Side-chain swaps in a minibinder against an Agaricaceae DUF5648 protein

The target is a DUF5648 domain-containing protein from Agaricaceae.

Target sequence: MQLNIPLVSFIALAFTAVAANATTNTSSSVVSTKTVTYCPTTTPVPVCPPLTQTIPLRRMWNGDLTSHFYSTYGLEVAQFGTQGYSEEPPQGRVYATQVDGTVPLWRCNLNQGTPQIDYFYTADAAEFQAQVAGGCQVMPDPAAAGISQGIGYLHPRPQCNAVPLYRLYSSARFDHFYTINETERQNNINTGLYADQGITGYVIPN

Starting minibinder sequence: DKFDEFRDELIKLYDEGDLDGIYDAINEALDTEDKEEYIDVIAEFLVKVVKKTGDMKRFNEIKAHAAKN

All structures and effects on binding are computed by a model rather than measured.

Round 1 makes the swap I39Y in helix 3 of the binder, and the variant underperforms the starting design in silico. A branched aliphatic side chain becomes a larger aromatic one with a hydroxyl group. Neither version is placed reliably on the target, so contacts cannot explain the drop, and the starting design remains the incumbent.

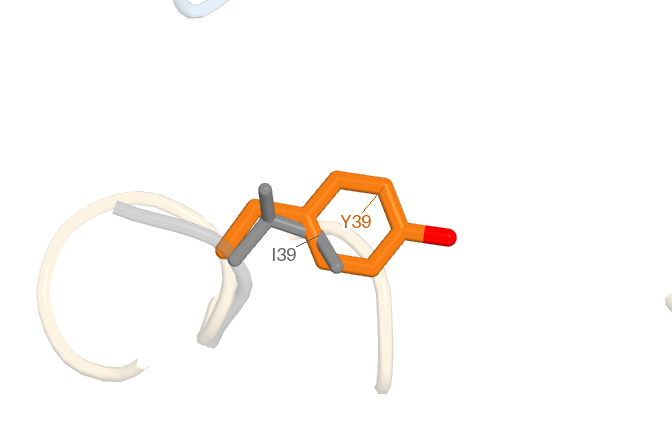
Close-up of I39Y with the old binder laid onto the new pose, the old side chain in gray and the new one in orange; target residues, blue when shown, are too distant to be drawn. Here and below, any dashes link polar atoms that lie close in one sampled model; the description keeps to bonds found in a majority of the models.

In round 2, A66W in binder helix 4 also underperforms the incumbent. Tryptophan offers far more nonpolar surface than the methyl group of alanine, but the binding mode is uncertain with either residue, and the swap is dropped.

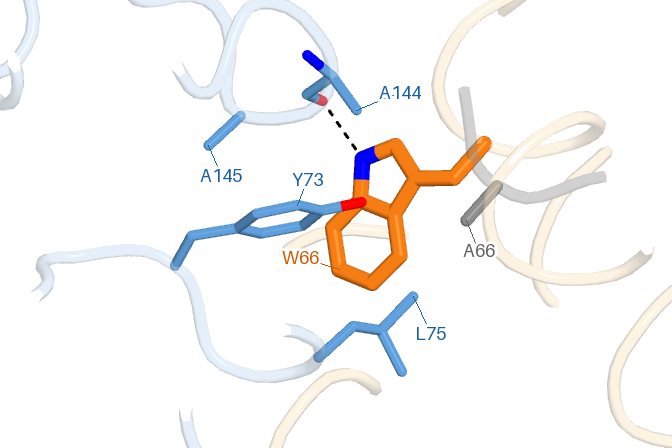
A66W is shown with target residues Tyr73, Leu75, Ala144 and Ala145.

Round 3 tries A66Y at the same position, and the incumbent again outperforms the variant. This ring is smaller and more polar than that of tryptophan, yet it too leaves the binder without a dependable position on the target.

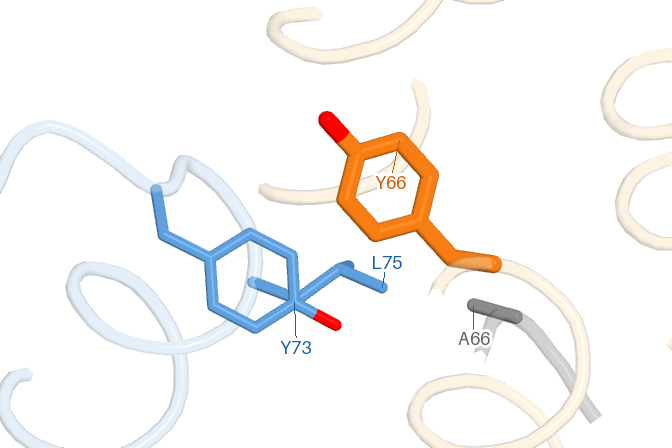
A66Y appears alongside target residues Tyr73 and Leu75.

The round 4 swap, I39Q in helix 3, underperforms in silico. It trades a hydrophobic side chain for a flexible amide, and the docking stays unresolved. Since tyrosine also loses here, the position may prefer an aliphatic residue, although no trustworthy contacts support that inference at this stage.

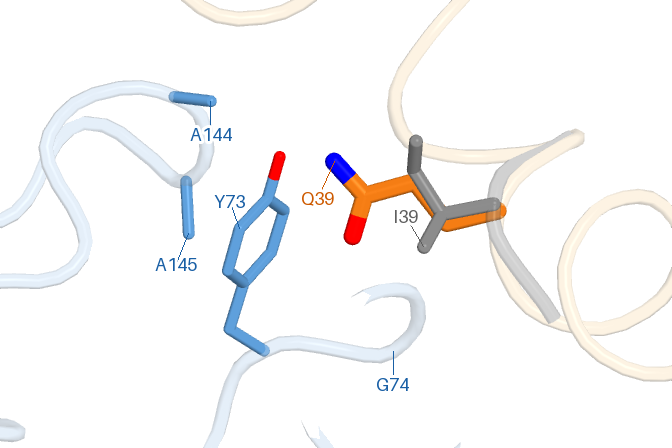
I39Q, with the old binder laid onto the new pose, is drawn with target residues Tyr73, Gly74, Ala144 and Ala145.

With A66L in round 5, the design underperforms the incumbent. Leucine generally suits a helix and adds hydrophobic bulk without a ring, but the model still settles on no clear complex. All three larger replacements fall short of Ala66, which suggests that extra bulk is unhelpful at this point in helix 4.

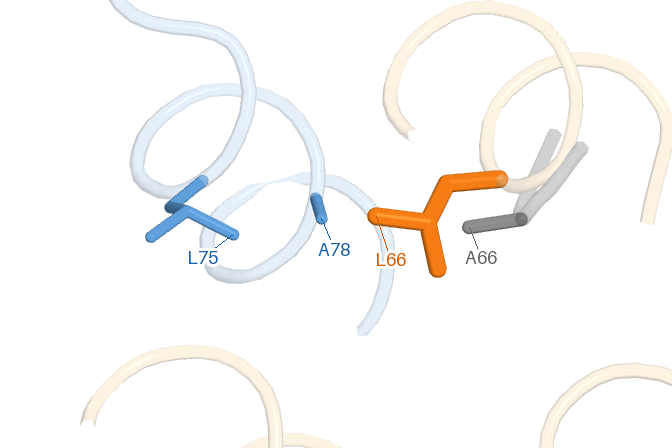
A66L is shown near target residues Leu75 and Ala78, with the old binder superposed on the new pose.

Round 6 introduces A43L in helix 3, which underperforms in silico. A larger side chain can fill a gap or crowd its neighbours, and with both versions placed uncertainly there is no telling what leucine does here. The incumbent keeps Ala43.

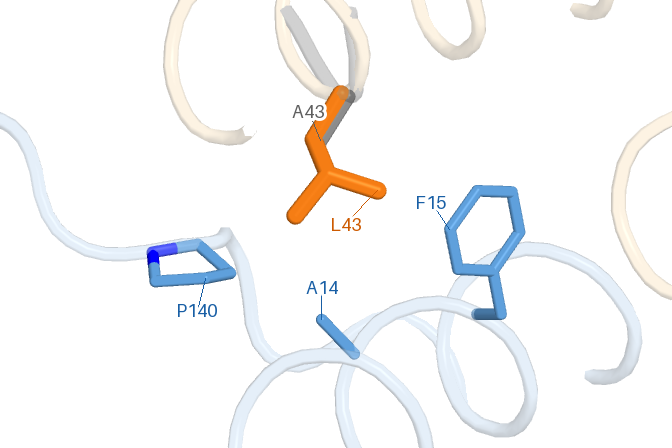
A43L is drawn with target residues Ala14, Phe15 and Pro140, the old binder being laid onto the new pose.

In round 7, the incumbent outperforms F59Y, a swap in helix 4. The only chemical difference is a hydroxyl at the tip of the ring. Such a group can be costly to bury without a hydrogen-bond partner, but neither complex is defined well enough to show whether that applies.

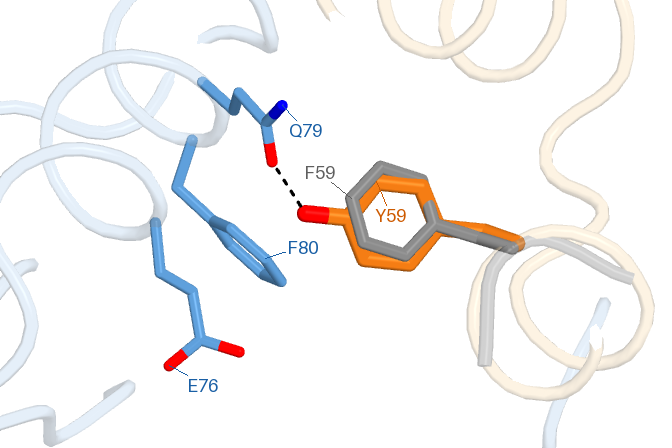
F59Y appears with target residues Glu76, Gln79 and Phe80, with the old binder overlaid on the new pose.

Round 8 places K2P at the start of helix 1, and the variant performs about level with the incumbent. Proline removes a positive charge and restricts the backbone, a restriction often tolerated in the first turn of a helix. The binding mode remains undetermined, and the swap is not carried forward.

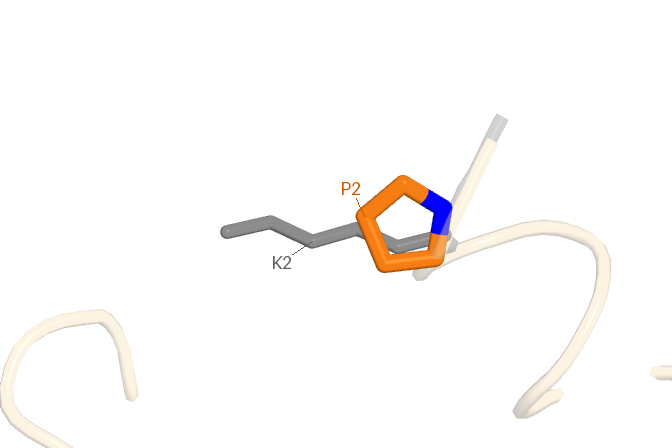
K2P is shown with no target residue near enough to be drawn.

The swap in round 9 is K63Y in helix 4, and it outperforms the incumbent in silico. With lysine the binder has no reliable placement, whereas with tyrosine it takes up a defined one. Binder Tyr63 rests against Tyr73 in a target loop and against Leu75, Glu76 and Gln79 in the adjoining target helix. A flat, rigid ring plausibly suits this patch better than a flexible charged chain, because it can cover the nonpolar groups while its hydroxyl tolerates the polar ones. The K63Y design becomes the incumbent.

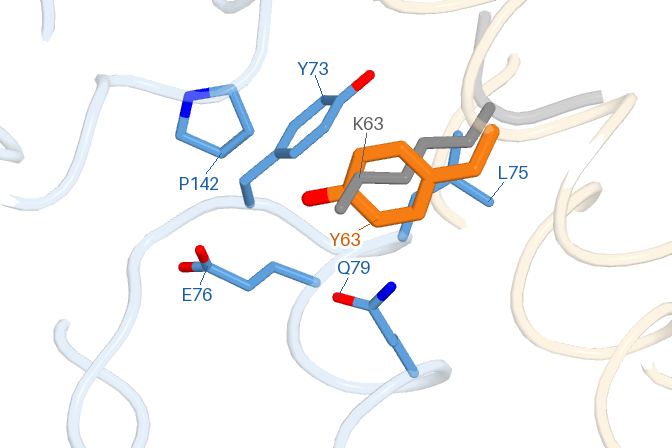
K63Y is shown among target residues Tyr73, Leu75, Glu76, Gln79 and Pro142.

Round 10 applies Y63E to the new incumbent, and the result underperforms it by a wide margin. The ring's contacts with target Tyr73, Leu75, Glu76 and Gln79 give way to an uncertain docking. Glutamate has little nonpolar surface and would bring a negative charge close to target Glu76, and either feature may contribute to the loss.

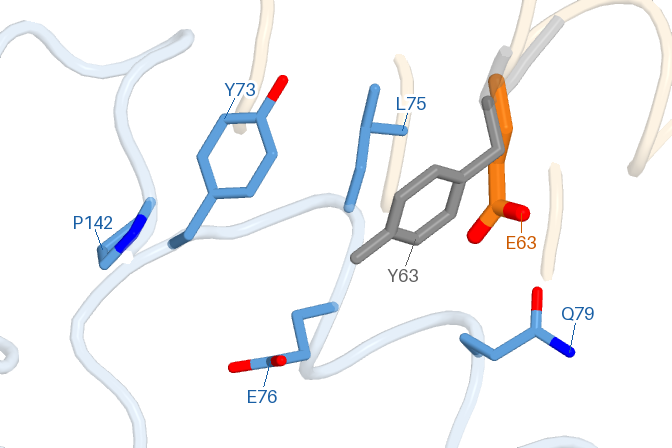
Y63E is drawn with Tyr73, Leu75, Glu76, Gln79 and Pro142 of the target.

Y63W, in round 11, likewise underperforms heavily. Although tryptophan is aromatic, the model can no longer seat the binder reliably on the patch that Tyr63 covers. Aromatic character alone is therefore not enough, and the site appears to select for the size, shape or hydroxyl of tyrosine. Tyr63 is retained.

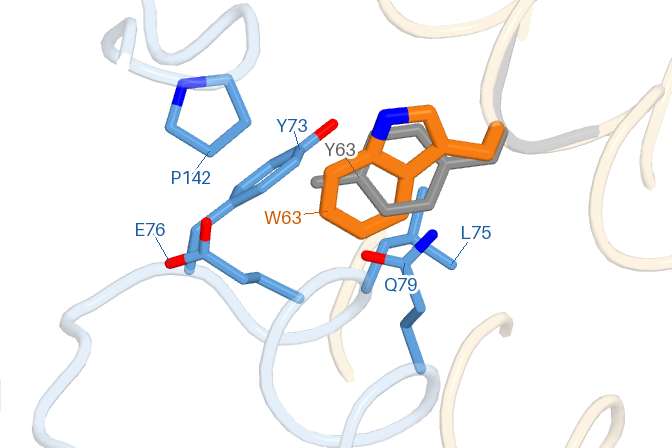
Y63W, with the variant laid onto the earlier design's pose, appears with target residues Tyr73, Leu75, Glu76, Gln79 and Pro142.

Round 12 makes V47L in helix 3, and the variant far outperforms the incumbent in silico. Binder Val47 contacts only target Ala78, while Leu47 keeps that contact and extends to target Gly81, about one helical turn further along. Alanine and glycine leave a low spot on a helix surface, which the longer leucine probably fills better. Leucine also favors helical structure more than the beta-branched valine does, which may add to the gain. The incumbent is now K63Y+V47L.

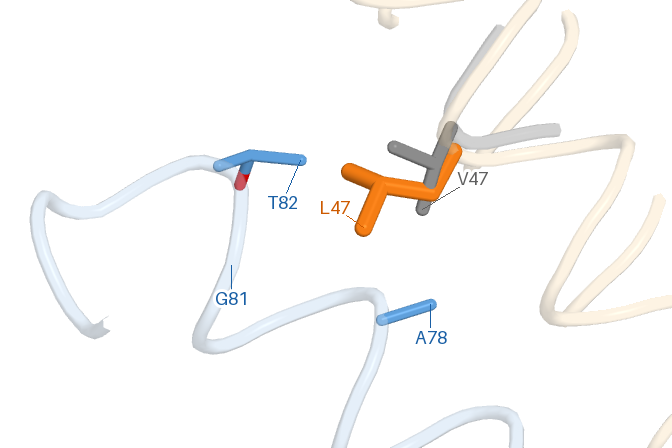
V47L is shown with target residues Ala78, Gly81 and Thr82.

In round 13, A43G in helix 3 outperforms the incumbent. The methyl group of binder Ala43 lies against target Gly74 and Leu75, whereas Gly43 only grazes those residues and Ala78. Lighter contact does not by itself explain a gain, and glycine usually costs a helix some stability. One possibility is that removing the methyl lets the binder and target helices settle together more comfortably. That reading fits the earlier loss with leucine here, although that variant had no dependable placement. The swap is carried forward, giving K63Y+V47L+A43G.

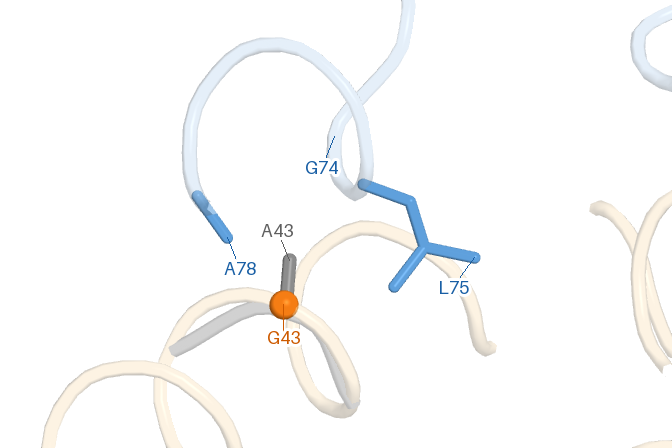
A43G is drawn with target residues Gly74, Leu75 and Ala78, with the old binder laid onto the new pose.

Round 14 tests F59W in helix 4, which underperforms by a large margin. Binder Phe59 sits against target Ala78 and Gln79, and Trp59 keeps both partners while also reaching Thr82. The contacts alone thus do not account for the loss. The larger indole may fit awkwardly in a space suited to a phenyl ring, so touching more of the target need not improve predicted binding. Phe59 stays.

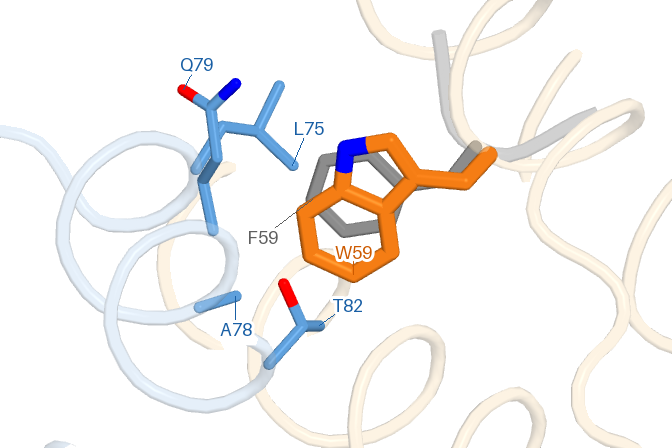
F59W appears beside target residues Leu75, Ala78, Gln79 and Thr82.

With Y63L in round 15, the design underperforms the incumbent in silico. Binder Leu63 still meets target Leu75 and Gln79 but gives up the contacts that tyrosine makes with Tyr73 and Glu76. Elsewhere, target Thr82 loses its contact with binder Leu47 and gains one with binder Phe59, suggesting a shift in how the binder sits. Leucine seems to supply part of the nonpolar packing without spanning the whole patch, and the swap is discarded.

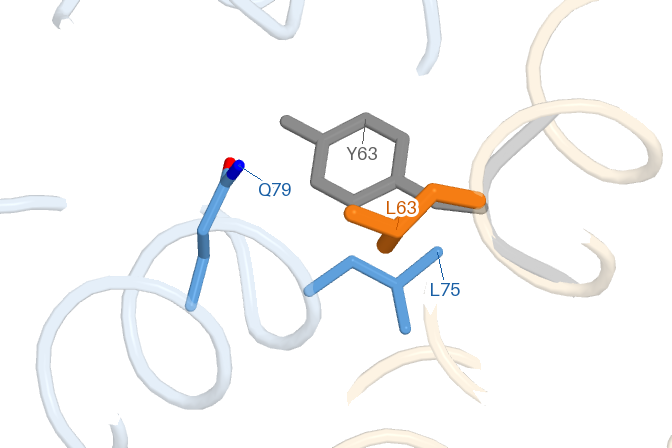
Y63L is shown with target residues Leu75 and Gln79, with the old binder superposed on the new pose.

In round 16, the incumbent far outperforms F59A. Cutting the side chain back to a methyl removes the ring that lies on target Ala78 and Gln79, and the placement of the whole binder becomes uncertain. Together with the losses for tryptophan and, in the starting design, tyrosine, this points to a need for a nonpolar side chain of about the size of phenylalanine.

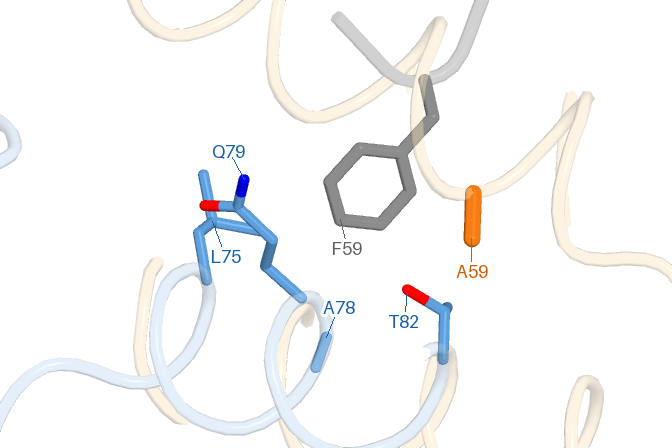
F59A is drawn with Leu75, Ala78, Gln79 and Thr82 of the target.

The best design overall is A43G+V47L+K63Y, which far outperforms the starting design in silico and has a confidently predicted interface.

Final sequence: DKFDEFRDELIKLYDEGDLDGIYDAINEALDTEDKEEYIDVIGEFLLKVVKKTGDMKRFNEIYAHAAKN

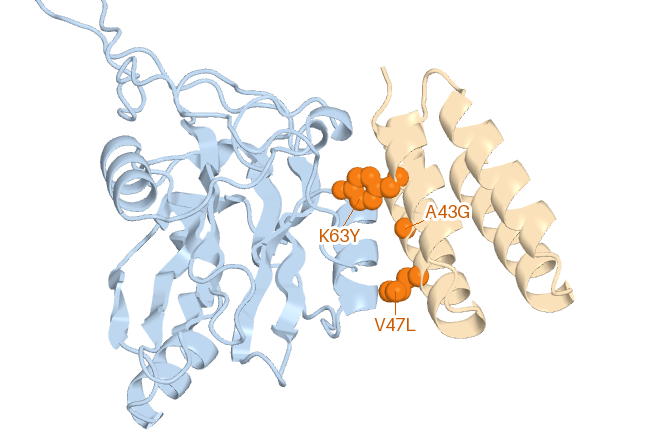
The whole final complex is shown with the target in pale blue, the binder in pale orange and the side chains that differ from the start as orange spheres.

The predictions favor a binder that lays helices 3 and 4 along the target stretch from Tyr73 to Thr82, mostly through close packing of side chains. On helix 4, they favor tyrosine at position 63 to span target Tyr73, Leu75, Glu76 and Gln79, and phenylalanine at position 59 to cover target Ala78 and Gln79. On helix 3, they favor leucine at position 47, which in the final complex reaches target Ala78, Gly81 and Thr82, and glycine at position 43, where the binder passes target Gly74 and Leu75.

Around this core, binder Ile39 contacts target Tyr73, Gly74 and Leu75, consistent with a preference for an aliphatic residue there. Binder Met56 lies against target Thr82, binder Glu36 meets target Ala145, and binder Asp40 forms a salt bridge with target Arg58. No swap probes those three binder positions, so their individual importance is unknown.

Within the defined interface, the predictions most strongly disfavor glutamate or tryptophan at position 63 and alanine or tryptophan at position 59, with a milder penalty for leucine at 63. Bulky residues at 43 or 66, tyrosine at 59, and tyrosine or glutamine at 39 are also disfavored, though that evidence comes from designs with uncertain placement. Overall, the predictions favor side chains matched in size and shape to each part of the target helix over simply adding bulk.